# Designing a minibinder against an AraC family ligand binding domain-containing protein

The target is an AraC family ligand binding domain-containing protein from *Paraburkholderia tropica*.

Target sequence: PTRREPVMAHLRLPPADGIIEWHRHTWGQIACPRVGSIRVSAPGMMWIVPLWRAVWIPPGIDHQVVMLGHVEFHALYIEPGASPLPSDACSVIEVSDLMRVLTGSLAASTQASPRHRQLAMQLLLEEIRG

Starting minibinder: MPTLEEVDKMSSKELVKLLKEYKKELEEAYKAGDKEKYKEIWKKTNKVIERIEIVLMDRIRSGEIEKEFNEEDKKELYEALNNPYN

Backbone model:
């Protein structure tokens, strides 16, 4: 992500029971399952994340993701400073139908105008705020 | 297959080519329905793919990609990053 494109959404299709080992990066992340459940771990904390839930992981926080069986998920990558959530603490997000649709639309959108994508990103960030 | 340290030093164009090659192999196994082959390739390549994607995203964020890549190169980069087969 960048200041001008502060939210990127990517569909991921890992193998069943795959393990994305502990890593970190300089942008924030939300993992949003669309099929199945994942386990997300951060230092001292762990969450089971089904379709109606997600976990915010701030920039620079180590994390691991374990697919619980067959999983498909969207990775949301959020520019530091663009997130409405705390920069120093993980938090749980309740995933609305609107958030799910916006996430899928951003991940699939290759022909939407820059204006349309900007509005979708802004609305997604408001949904994350709650 | 490069080490993670080697990935950090590779040019952005080399990284895009490598990312596309790995994801093509994964995509072919996925579309063939060969779940065991997909998992085998993924286990071998996923750490390197993840590092390549992180490095490329950092270079996008720094402005390096905008300076180095023409529009065709940028199209290939974003297609590879958006490829879901991993």
């Amino acid at each position: 992500p960048t200041r001008r494109e502060p939210v990127m959404a990517h569909l991921r299709l890992p193998p069943a029971d795959g393990i994305i080992e502990w890593h970190r990066h300089t942008w924030g992340q939300i993992a949003c399952p669309r099929v199945g459940s994942i386990r997300v771990s951060a230092p001292g904390m762990m969450w089971i994340v089904p379709l109606w839930r997600a976990v915010w992981i701030p920039p620079g926080i180590d994390h691991q993701v374990v697919m619980l069986g067959h999983v498909e998920f969207h990775a949301l990558y959020i520019e530091p400073g663009a997130s409405p959530l705390p920069s120093d603490a993980c938090s749980v997000i309740e995933v609305s139908d609107l958030m799910r649709v916006l996430t899928g639309s951003l991940a699939a959108s290759t022909q939407a105008s820059p204006r349309h994508r900007q509005l979708a990103m802004q609305l997604l960030l408001e949904e994350i705020r709650g | 297959m490069p080490t993670l340290e080697e990935v950090d030093k590779m040019s952005s164009k080399e990284l895009v080519k490598l990312l596309k090659e790995y994801k093509k192999e994964l995509e072919e196994a996925y579309k063939a329905g060969d779940k065991e082959k997909y998992k085998e390739i993924w286990k071998k390549t996923n750490k390197v793919i993840e590092r390549i994607e992180i490095v490329l995203m950092d270079r996008i964020r720094s402005g390096e990609i905008e300076k180095e890549f023409n529009e065709e190169d940028k199209k290939e980069l974003y297609e590879a990053l958006n490829n879901p087969y991993n």

Every structure and outcome here comes from computed predictions of the interface, not from measurements.

## D58L and I60T

The D58L/I60T mutant should bind the target about as well as the starting design. Binder D58 grazes target T26 and W27, whereas leucine grazes target M8 and E79, and threonine gives up I60's faint contact with target T2. The pose shifts and trades some contacts for others, and the starting sequence remains the working design.

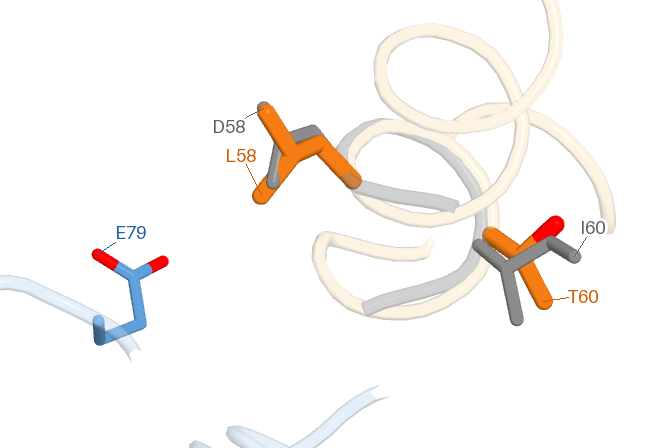
D58L and I60T near target E79, with the old binder laid onto the new pose, old side chains gray, new ones orange and target residues blue. Each close-up shows one of several predicted models, with close polar atoms joined by dashes; the discussion ignores those that don't recur across predictions.

## E79D

E79D likely makes the binder much looser than the working design. Neither acid at this position in binder helix 5 holds a steady target contact. Elsewhere, binder W42 loses its packing against target P14, and binder R61 against target P1, but the contacts do not explain why.

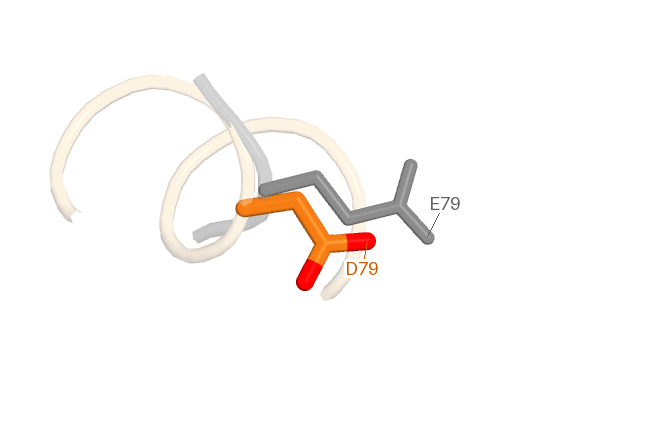
Binder E79D, with no target residue close enough to draw.

## P84Y

When introduced into this binder, P84Y is predicted to impair binding sharply. In the binder's terminal loop, P84 rests against target L11 and L13 and forms a backbone-to-backbone hydrogen bond with L13. Tyrosine keeps L11 and bonds to the backbone of target A107, but loses both L13 interactions. Proline's rigid ring may hold the loop in a shape that fits here.

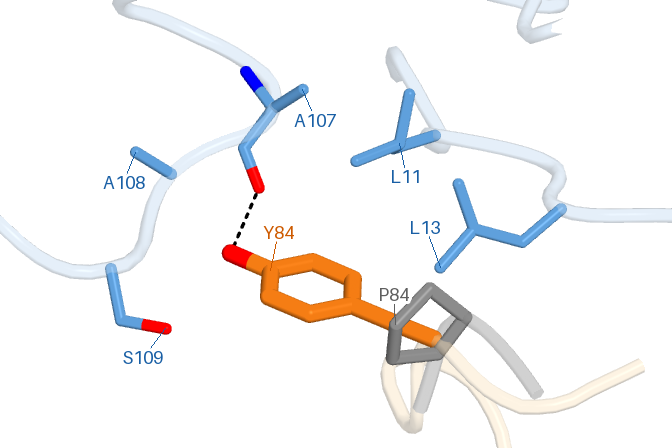
P84Y with target L11, L13, A107, A108 and S109.

## R61K

The R61K mutant should bind far less tightly than the working design. From binder helix 3, R61 hydrogen-bonds to target T26 and the P1 backbone, lies against P1 and W27, and forms a salt bridge with target E79. Lysine keeps only the salt bridge, suggesting that charge alone cannot stand in for arginine's broad, flat hydrogen-bonding group.

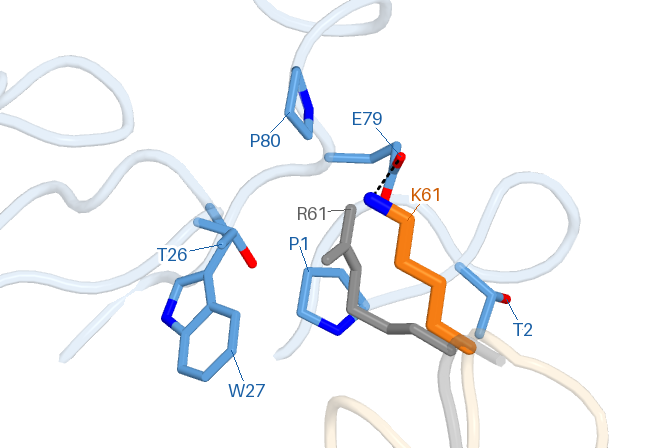
R61K among target P1, T2, T26, W27, E79 and P80.

## D58Q

D58Q is expected to make a much looser binder. The aspartate in helix 3 only brushes target T26 and W27, yet with glutamine the binder cannot be placed reliably. Leucine is tolerated here alongside I60T, so a simple need for negative charge seems unlikely, and the cause remains unclear.

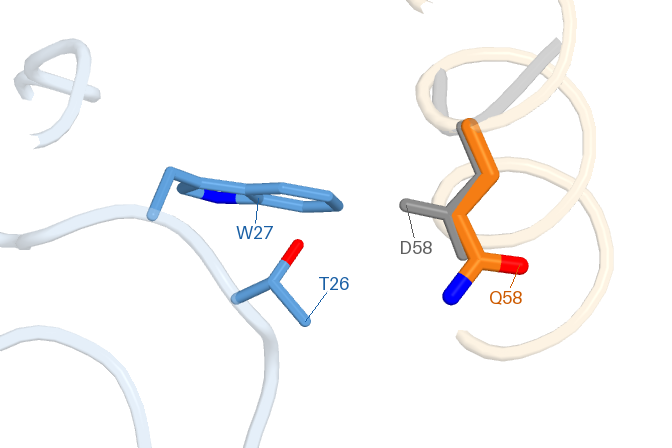
D58Q laid onto the working design's pose, near target T26 and W27.

## K23F

In the model, K23F severely impairs binding. K23, in binder helix 2, sits close to the similarly positive target R12, so removing its charge might seem helpful. Phenylalanine, however, finds no lasting target contact, and the contacts offer no clear reason for the loss.

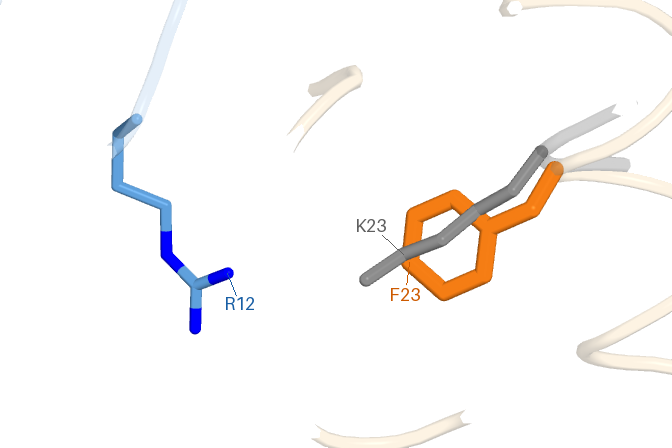
K23F near target R12.

## Y85L

The Y85L mutant should hold the target much less tightly than the working design. Y85, in the binder's terminal loop, leans on target L13, and with leucine no dependable pose emerges. A broad aromatic ring may cover L13 or support the loop in a way the smaller side chain cannot.

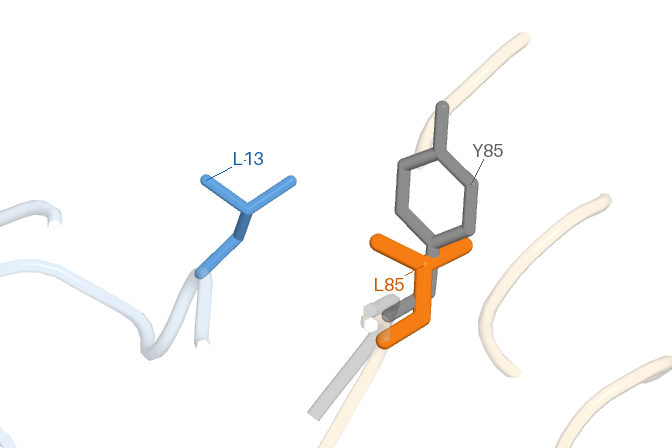
Y85L beside target L13.

## P84E

P84E likely loosens binding greatly. Where the binder's proline nestles against target L11 and L13, glutamate leaves the placement of the whole binder uncertain. A charge is probably unwelcome beside these leucines, but neutral tyrosine also fares badly, which points to the loss of proline's shape as a shared cause.

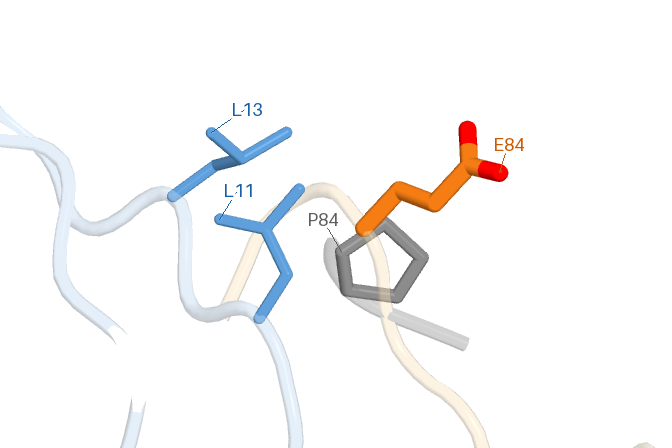
P84E laid onto the working design's pose, beside target L11 and L13.

## Y38W

Introducing Y38W strongly impairs predicted binding. Y38, in binder helix 3, hydrogen-bonds to the target L13 backbone and touches P15. Tryptophan lies against target P14 and P15 but loses the bond, while binder Y30 loses contact with L13. The bulkier ring apparently cannot make up for tyrosine's well-placed hydroxyl.

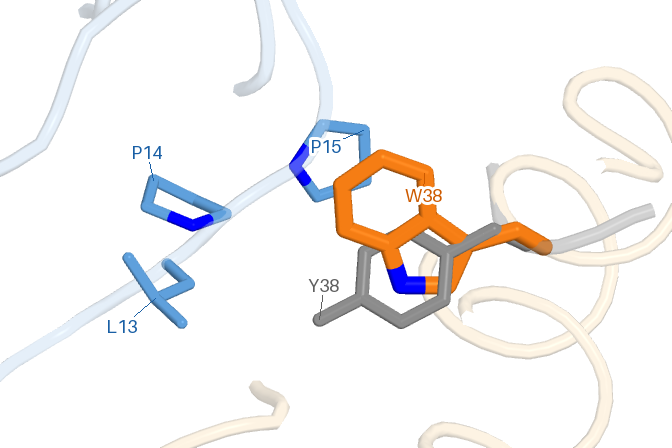
Y38W with target L13, P14 and P15.

## Y30F and E36K

The Y30F/E36K mutant should bind more tightly than the working design. In binder helix 2, phenylalanine meets the nonpolar target L13 just as tyrosine does, while position 36 in helix 3 has no steady target contact before or after.

Around target R12, binder E50 takes over the salt bridge from E53, and binder K23 is no longer close by. Because the replacements arrive together, neither can take the credit alone. Both are carried into the new working design.

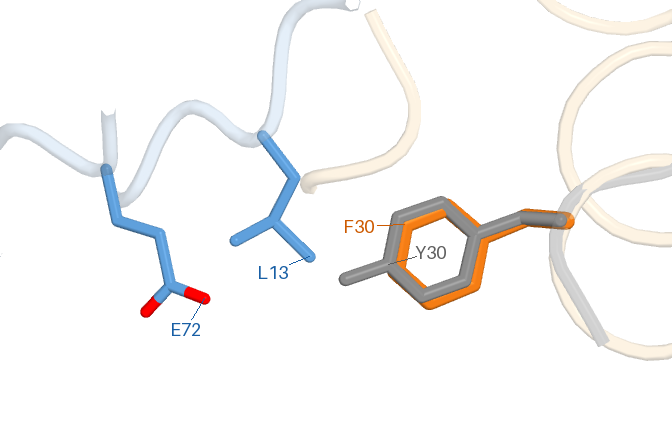
Y30F with target L13 and E72.

## W42F

W42F likely makes the binder far looser than the new working design. From binder helix 3, tryptophan spreads across target loop residues P14, P15, G18, I19 and I20. Phenylalanine yields no trustworthy pose, perhaps because its single ring is too small to span that surface.

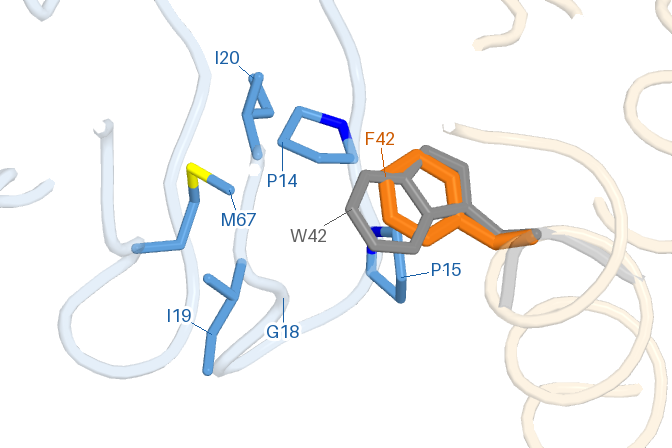
W42F laid onto the working design's pose, with target P14, P15, G18, I19, I20 and M67.

## W42P and N86R

Together, W42P and N86R are predicted to impair binding severely. They remove the tryptophan that covers the target loop and the terminal asparagine that hydrogen-bonds to target R12, and the binder's position becomes unreliable. Proline could disrupt helix 3 and arginine could repel R12, but this mutant cannot separate the effects.

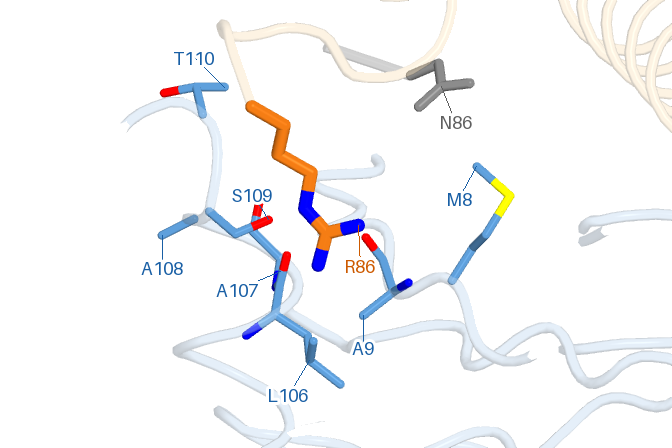
N86R laid onto the working design's pose, near target M8, A9 and L106 through T110.

## E50T

The E50T mutant should bind the target more tightly than the working design. In binder helix 3, glutamate's salt bridge with target R12 gives way to threonine packing against target H23. Binder E53 resumes the bridge to R12, and binder N86 gains a backbone hydrogen bond with target L13, although binder Y78 and L81 lose contacts with target M8 and H10, respectively.

A compact side chain may suit the spot beside H23 while leaving R12 to another acid. E50T joins Y30F and E36K in the working design.

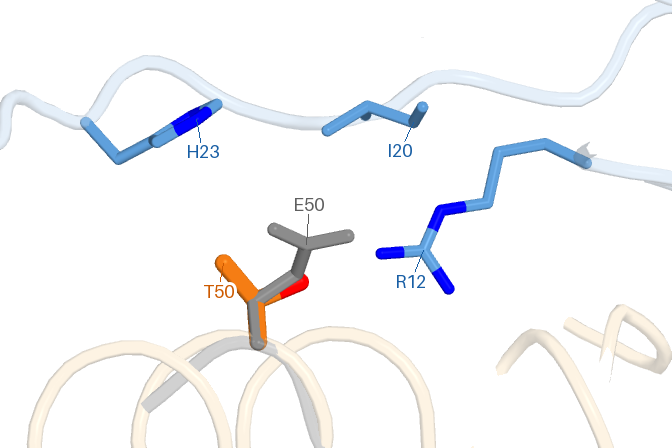
E50T with target R12, I20 and H23.

## R61K alongside Y30F, E36K and E50T

R61K likely makes this working design a looser binder. Lysine again keeps the salt bridge with target E79 and forfeits arginine's contacts with target P1, T26 and W27. The predicted penalty is milder than before, possibly because contacts gained elsewhere, including those of binder M57 and L81 with target H10, partly compensate. Arginine stays.

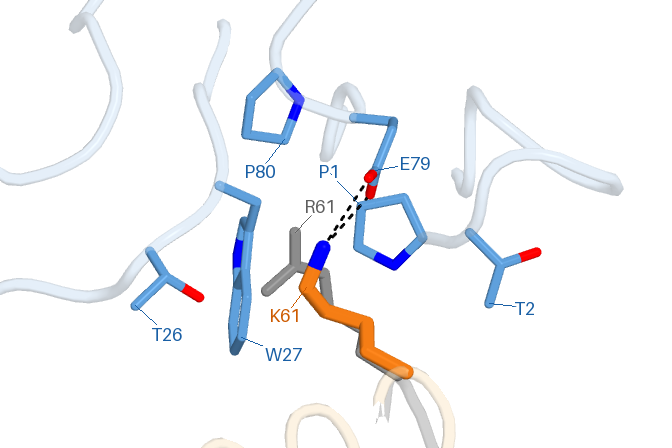
R61K with target P1, T2, T26, W27, E79 and P80.

## M57Q

When introduced into this binder, M57Q has no appreciable effect on modelled binding. Methionine in helix 3 touches target P1, M8 and W27. Glutamine keeps W27 and exchanges the others for a hydrogen bond to target H10, while binder Y78 picks up M8. The trade looks even, and the working design retains methionine.

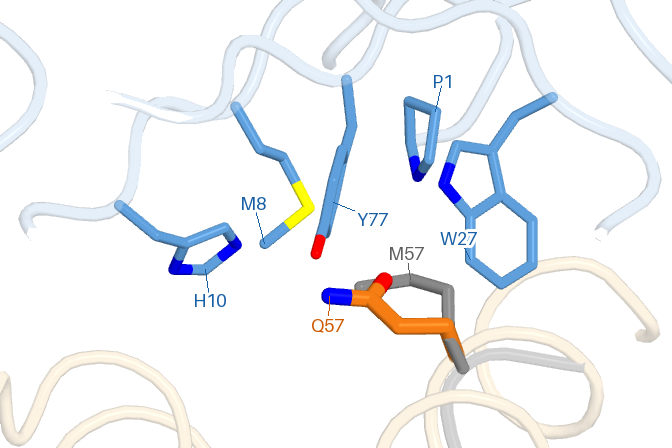
M57Q among target P1, M8, H10, W27 and Y77.

## K39F and N82S

The K39F/N82S mutant should bind about as well as the working design. In binder helix 3, phenylalanine preserves lysine's packing against target P15 but not its hydrogen bond to the A16 backbone. In helix 5, serine loses asparagine's bond to target H10 and only skims H10 and L11. New hydrogen bonds from the backbone of binder L81 and N83 to target R12 may offset these losses. Neither replacement is kept.

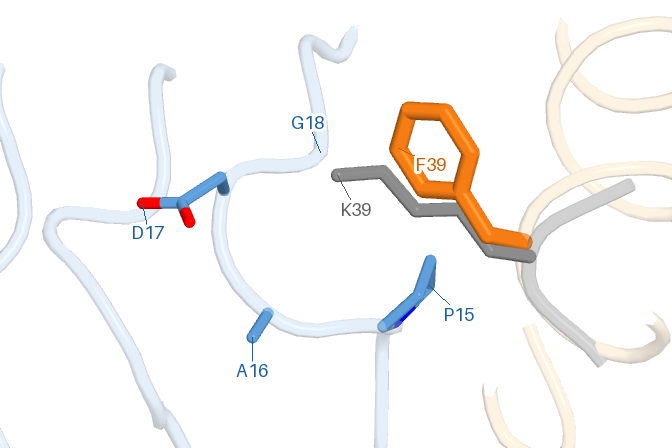
K39F beside target P15, A16, D17 and G18.

## The final design: Y30F, E36K and E50T

The best design overall carries Y30F, E36K and E50T. It is predicted to bind far more tightly than the starting design, with a confidently modelled interface.

Final sequence: MPTLEEVDKMSSKELVKLLKEYKKELEEAFKAGDKKKYKEIWKKTNKVITRIEIVLMDRIRSGEIEKEFNEEDKKELYEALNNPYN

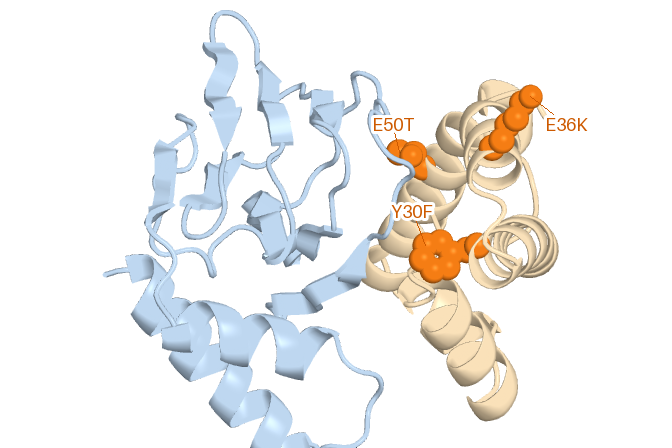
The whole final complex, with the target pale blue, the binder pale orange and side chains that differ from the start as orange spheres.

## What this target wants from a binder

The predictions favor ring-shaped side chains along the target stretch from L11 to I20. On the binder, that means tryptophan at 42 to span the loop, tyrosine at 38 to bond with the target L13 backbone, and F30, P84 and Y85 gathered around L13. The preference for F30 is seen only together with K36.

Farther along helix 3, they favor threonine over glutamate at 50 beside target H23, with binder E53 pairing with target R12 and binder I54 resting on target H25 and W27. Arginine is preferred at 61, where it combines a salt bridge with hydrogen bonds and packing. Binder position 57 accepts methionine or glutamine, and K39F/N82S and D58L/I60T are tolerated as pairs.

The models argue against seemingly conservative swaps at the main contacts, namely W42F, Y38W, Y85L and R61K, and against tyrosine or glutamate in place of P84. They also disfavor the binder replacements K23F, D58Q and E79D, so a position with little direct target contact is not necessarily free to change.